User: The target is a DUF3558 domain-containing protein from Mycobacteriaceae.

Target sequence: MRRFASALVAVAAAATLSPAAHADDQLTTEACGWVHPDEAAVFLDGPATAEPIRTQLPELSCAYRAFDEPLGRRSLESDVRFADAFPWDAATTFRQVAEWPRATAVDGVGLEAVCTYEPNVTPPSTTLTVLLTGERIYRVTGSYVWRCETLKTFAELAIARIGR

Starting minibinder: SRFRRFVQRVAAEYGLTVEELAAVDTEEDKRRAIARAKGPGSRSSSRLFQDLPLLQAPESKRAIRRLAREEQ

Predicted structure:
């Protein structure tokens, strides 16, 4: 609230700026701020860029890519989906994912979590899906094969900043 | 309804009809849908891959088929 009032004074000085541009920048930064690019770089074994993909409710997401790697580098995408992003309630939606043939339960993160591998997309992908409180589902998807424990560690960083 | 809004959003975002979503059944159907998604590239394919499992449960497929009939 104080920051918003200070921003009003600064906005008066920057009154030539588009409100839509400010709103987009704020929404965009939030998803890429859950796991910072330098934190994601550890998981990607090298410098990483962070690019916002979904910037409006009911889904916020960020894509992380190894810096300046045209081929062969791994990537990660993390997102939070909110109530209106699901066909059913979050628990029912989570259970549908958990019932996939290749789903493996992952303990100790969120209310429940499952890890799945999908070989039939390009590139093949590994996803950790985490049920949170408040009708939210967090996901982190890595290109190719990822260890579920590694994705869990990534998710723990994100969830700490998103809120449980 | 939340389900209706979700199905319509997925259809619109990926350039598919509700009937086409209702017809996705096999792994081959999923690959074809992902390949046809608007805005080809890793982001579009990845996003549709993440949404399709939400529609594959038997009750979801029945609901989508019902929705497609209602929109005729």
């Amino acid at each position: 609230m104080r920051r918003f009032a200070s921003a009003l004074v600064a906005v008066a000085a920057a009154a030539t700026l588009s409100p839509a541009a400010h709103a987009d920048d704020q929404l965009t930064t939030e998803a890429c701020g859950w796991v910072h690019p330098d934190e994601a770089a550890v998981f990607l074994d090298g410098p990483a860029t962070a690019e916002p993909i979904r910037t409006q409710l009911p889904e916020l997401s960020c894509a992380y890519r190894a810096f300046d790697e045209p081929l062969g580098r791994r990537s990660l995408e993390s997102d939070v989906r909110f109530a209106d992003a699901f066909p059913w309630d979050a628990a029912t939606t989570f259970r549908q994912v958990a019932e996939w043939p290749r789903a493996t339960a992952v303990d100790g993160v969120g209310l429940e979590a499952v890890c799945t591998y999908e070989p039939n997309v390009t590139p093949p992908s590994t996803t950790l899906t985490v049920l949170l409180t408040g009708e939210r589902i967090y996901r982190v998807t890595g290109s190719y094969v990822w260890r579920c424990e590694t994705l869990k560690t990534f998710a723990e960083l994100a969830i700490a900043r998103i809120g449980r | 309804s939340r389900f209706r809004r979700f199905v319509q959003r997925v259809a619109a975002e990926y350039g598919l009809t509700v009937e086409e979503l209702a017809a996705v059944d096999t792994e081959e159907d999923k690959r074809r849908a992902i390949a046809r998604a608007k805005g080809p590239g890793s982001r579009s394919s990845s996003r549709l891959f993440q949404d399709l499992p939400l529609l594959q449960a038997p009750e979801s497929k029945r609901a989508i088929r019902r929705l497609a009939r209602e929109e005729q």

All structures here are computed, so every effect on binding is a prediction rather than a measurement.

What does R43F do in the binder's loop?

Model: Predicted affinity rises sharply. Arginine rests against target I53, whereas phenylalanine settles among target L76, E77, P123, S125, T141, G142 and S143. Its flat ring probably covers this patch of strands well. R43F is carried forward.

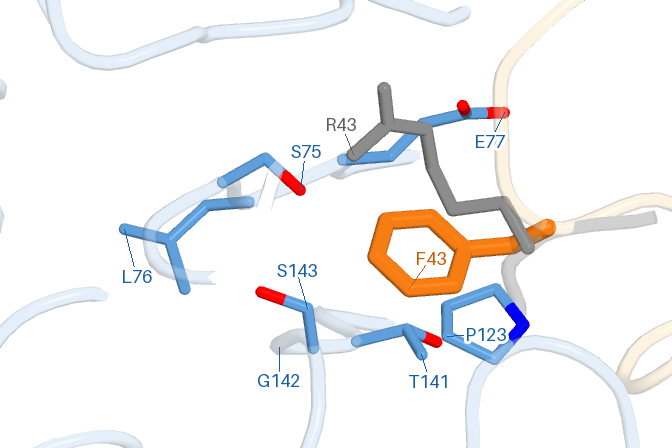
R43F near target L76, E77, P123 and T141, with the old binder overlaid on the new pose, the old side chain gray, the new one orange and target residues blue. Dashes in these pictures mark polar contacts in a single prediction; the text counts only contacts that most of the models share.

User: What about F43D at the same position?

Model: This candidate is far less likely to bind, by the model. Aspartate only grazes target S75 and P123, giving up the ring's broad contact. A short, negative side chain seems poorly suited to a site beside target E77. F43 stays.

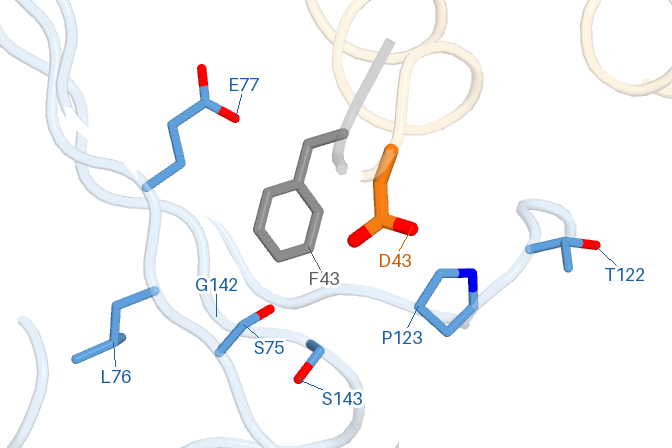
F43D beside target S75, E77 and P123.

User: How does F6N/F49I fare?

Model: It underperforms badly in silico and is dropped. In binder helix 1, N6 still meets target F86 and P87 and adds hydrogen bonds to the target backbone. In helix 4, I49 keeps the contacts with target W100, E118 and V121. Losing aromatic surface may be the cost, but neither change is isolated.

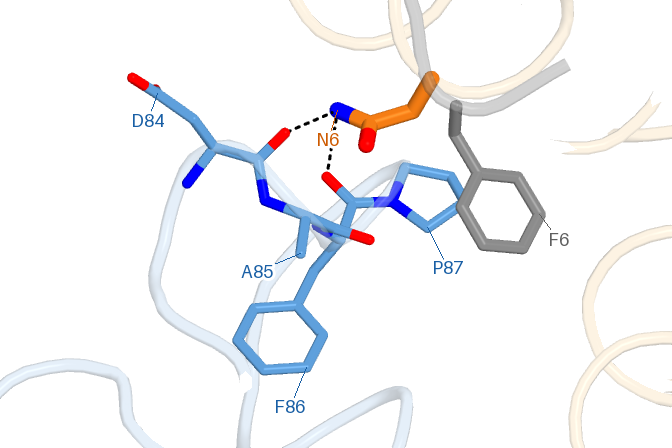
F6N beside target D84, A85, F86 and P87.

User: And Q50L, in helix 4?

Model: Predicted affinity falls, so Q50 stays. Both side chains touch target W100, but leucine cannot make glutamine's hydrogen bond to target R139, which suggests that the polar tip matters.

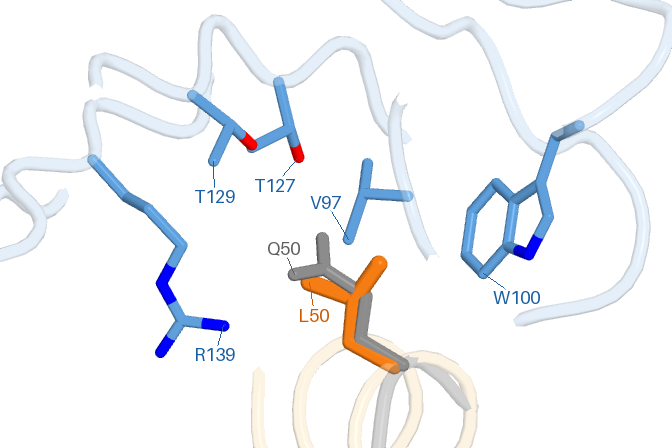
Q50L near target W100, T127 and R139.

User: What happens with F49A/L54Y?

Model: The pair underperforms the best design so far in silico. Alanine scarcely reaches target W100, E118 and V121, where phenylalanine sits. Binder Y54 keeps target T93 and Q96, loses P87 and hydrogen-bonds to R81. Lost packing at position 49 is a plausible cause, though either change could contribute.

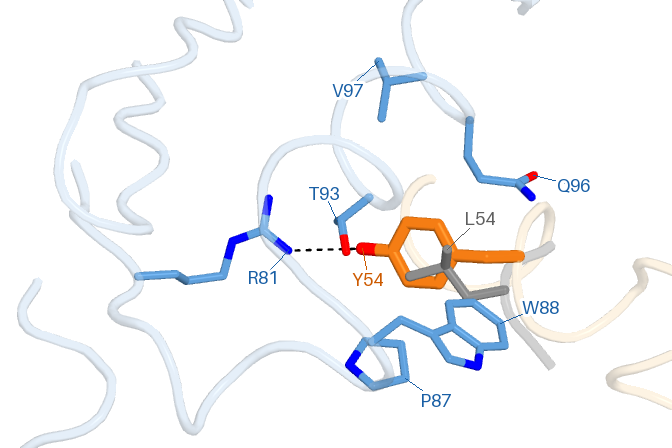
L54Y among target R81, P87, T93 and Q96.

User: How does F43L compare?

Model: Predicted affinity falls steeply. Leucine retains target E77, P123 and T141 through S143, and its backbone hydrogen-bonds to E77, but it misses target L76 and S125. Hydrophobicity alone appears insufficient without the ring's breadth, so F43 remains.

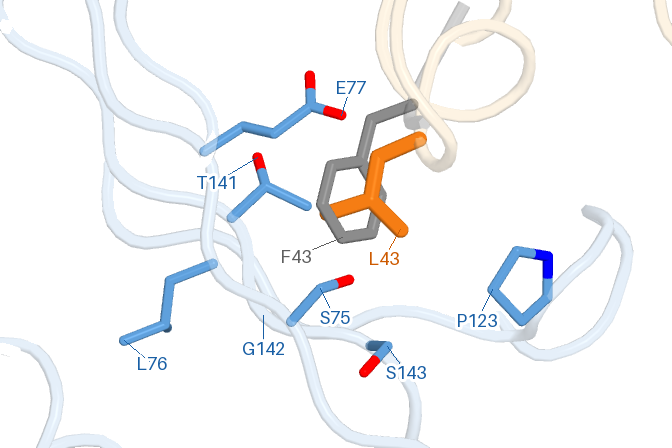
F43L against target L76, E77, P123 and T141.

User: What does F43T/F49T give?

Model: By the model, it is much less likely to bind, and it is set aside. Small, polar threonines replace the rings facing the target's P123 and V121 patches. The binder cannot be placed reliably, so there are no new contacts to interpret.

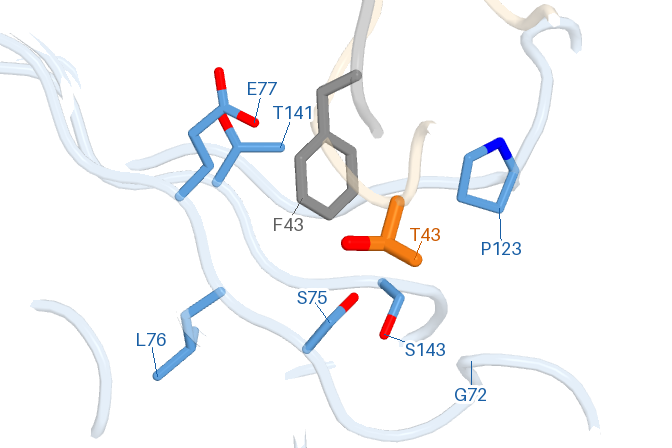
F43T near target E77, P123 and T141, with the variant overlaid on the earlier design's pose.

User: What about D51E/P53R, both in helix 4?

Model: This candidate outperforms the best design so far in silico. Where proline touches target Q96, arginine lies along target W100 and P101 and forms a salt bridge with E118, despite nearby R102. Removing proline may also steady the helix. Binder position 51 loses its salt bridge to target R81 and approaches the like-charged target E59. The effects cannot be separated, and both changes are carried forward.

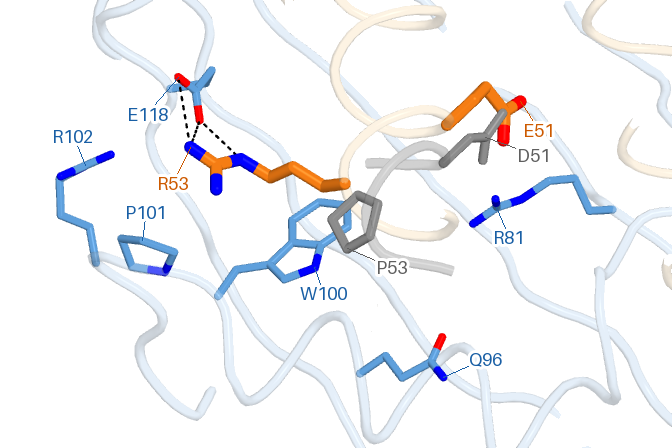
D51E/P53R with target R81, W100, R102 and E118.

User: And F49Y?

Model: Predicted affinity falls, and F49 stays. Either ring contacts target E118 and V121, but the added hydroxyl gains no hydrogen bond. Binder F43 also loses target T141 and S143, so accommodating tyrosine may disturb the neighboring patch.

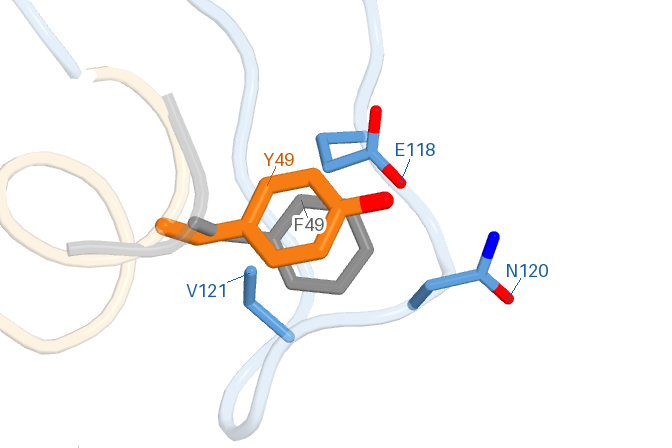
F49Y beside target E118, N120 and V121.

User: What does S42P do in the loop?

Model: It makes the design more likely to bind, by the model. Serine's hydrogen bond to target R65 gives way to proline resting against target A63 and R65. Proline restricts the backbone and may hold the loop in a shape that suits binder F43. S42P joins R43F/D51E/P53R in the best design so far.

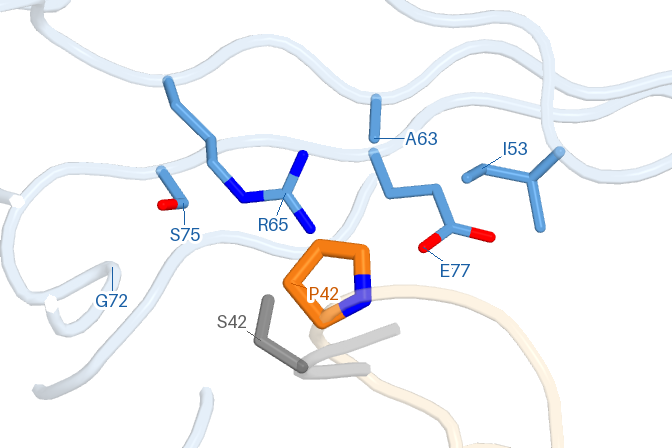
S42P near target I53, A63 and R65.

User: How does R47I fare?

Model: Predicted affinity is essentially unchanged, so R47 stays in helix 4. Arginine forms a salt bridge with target D79 and a hydrogen bond to the E77 backbone, but sits near the positive target residues R54 and R139. Isoleucine keeps only the packing against R139. Lost attraction and relieved repulsion may cancel.

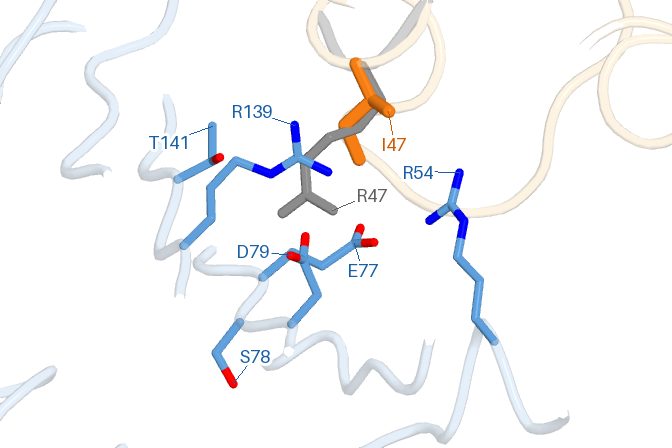
R47I among target R54, E77, D79 and R139.

User: What about A57D/E59Q?

Model: The candidate performs about the same in silico, and neither change is kept. Binder A57, in a loop, only brushes target Q96, while aspartate hydrogen-bonds to it. In helix 5, glutamine leans on target W88 just as glutamate does. The new bond may do little more than replace bonds to water.

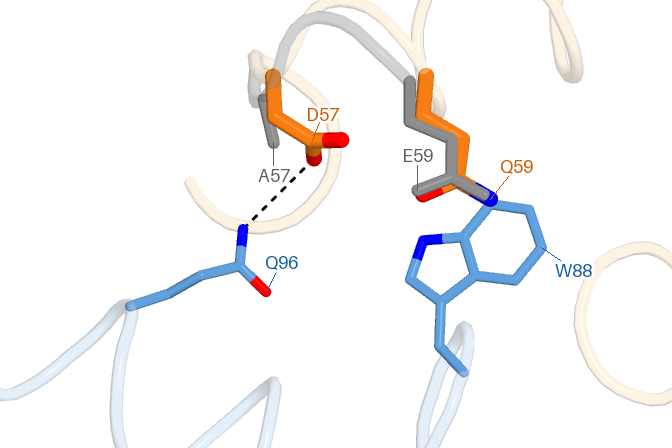
A57D/E59Q with target W88 and Q96.

User: And F3W, in helix 1?

Model: Binding becomes less likely, by the model. Phenylalanine contacts target P87 and W88 and shares a backbone hydrogen bond with P87. Tryptophan retains only the P87 packing, and binder S60 and A63 also lose target W88. The larger ring probably fits this corner less well, so F3 stays.

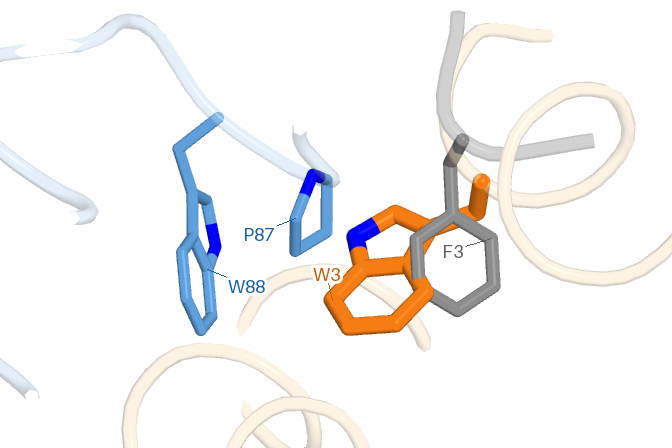
F3W beside target P87 and W88.

User: What happens with R53F/L54Y?

Model: Predicted affinity falls, and the pair is dropped. Binder F53 touches target Q96, giving up arginine's contact with W100 and salt bridge to E118. Binder Y54 gains target P87, V97 and a hydrogen bond to R81, but loses W100 and a backbone hydrogen bond to Q96. The losses apparently outweigh the gains, though neither change can be blamed alone.

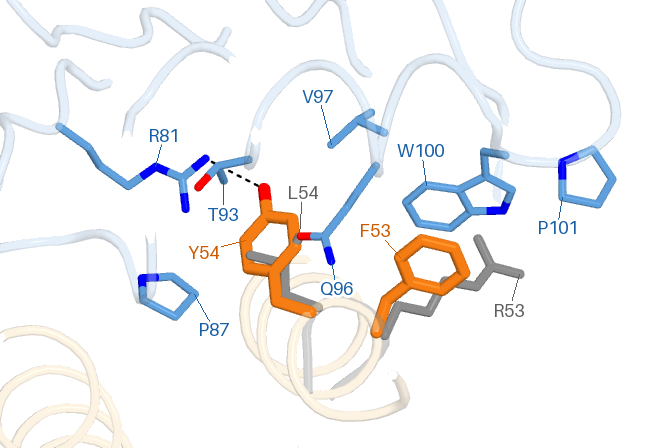
R53F/L54Y among target R81, T93, Q96 and W100.

User: How does F6I/F49I compare?

Model: It underperforms the best design so far by a wide margin in silico. Binder I6 keeps target F86 and P87 and adds A85, while I49 keeps target E118 and V121. These contacts do not explain the drop. Branched isoleucines may fit less snugly than flat rings.

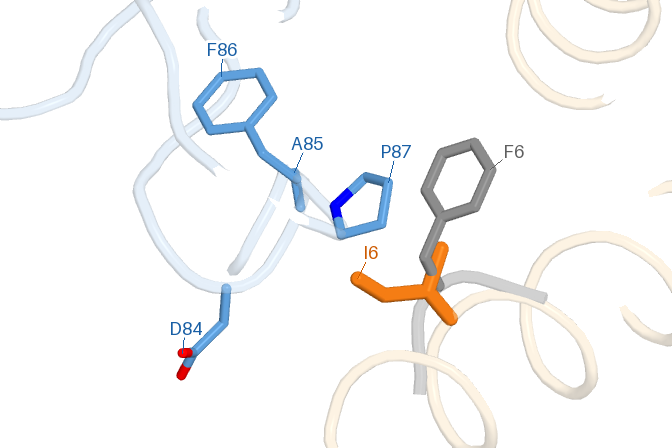
F6I near target A85, F86 and P87.

User: What does F3L do?

Model: Predicted affinity falls. Leucine still touches target P87 but loses the backbone hydrogen bond to it and the contact with target W88. Since the larger tryptophan loses the same interactions, phenylalanine's particular shape seems to matter, and it stays.

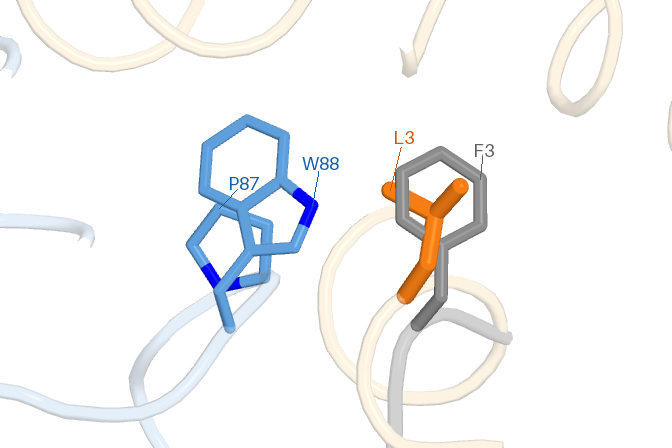
F3L beside target P87 and W88.

User: Which design comes out best overall?

Model: The one carrying S42P/R43F/D51E/P53R. Its predicted affinity is far above the start's, and its interface is modeled with confidence.

Final sequence: SRFRRFVQRVAAEYGLTVEELAAVDTEEDKRRAIARAKGPGPFSSSRLFQELRLLQAPESKRAIRRLAREEQ

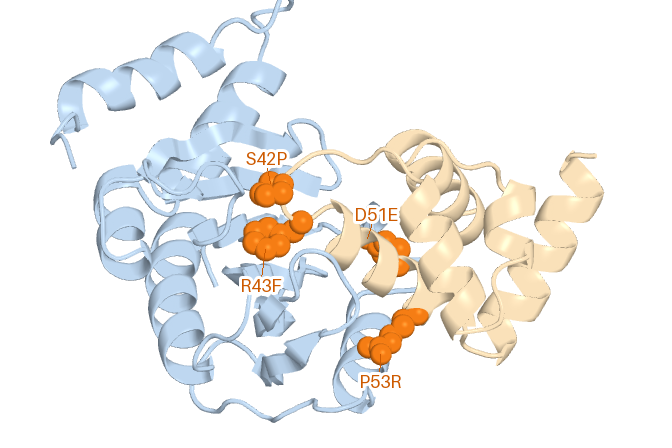
The whole final complex, with the target pale blue, the binder pale orange and the side chains that differ from the start as orange spheres.

User: What does this target want from a binder?

Model: The predictions favor phenylalanines spread across the interface. The clearest is binder F43, against target L76, E77, P123 and T141 through S143, with proline preceding it at 42. Binder F3 covers target P87 and W88, and binder F49 meets target E118 and V121. Binder F6, on target F86 and P87, also looks useful, though that evidence comes only from paired changes.

Among polar residues, the predictions favor binder Q50 hydrogen-bonding to target R139, and binder R53 reaching target W100 and E118, a gain seen only together with D51E. Binder positions 47, 57 and 59 tolerate the changes tried.

The predictions argue against aspartate, leucine or arginine at binder position 43, tryptophan or leucine at 3, tyrosine at 49 and leucine at 50. Both pairs containing L54Y also underperform in silico, leaving leucine the safer choice there. Above all, they favor keeping the phenylalanine rings, even where another hydrophobic side chain can reach the same target residues.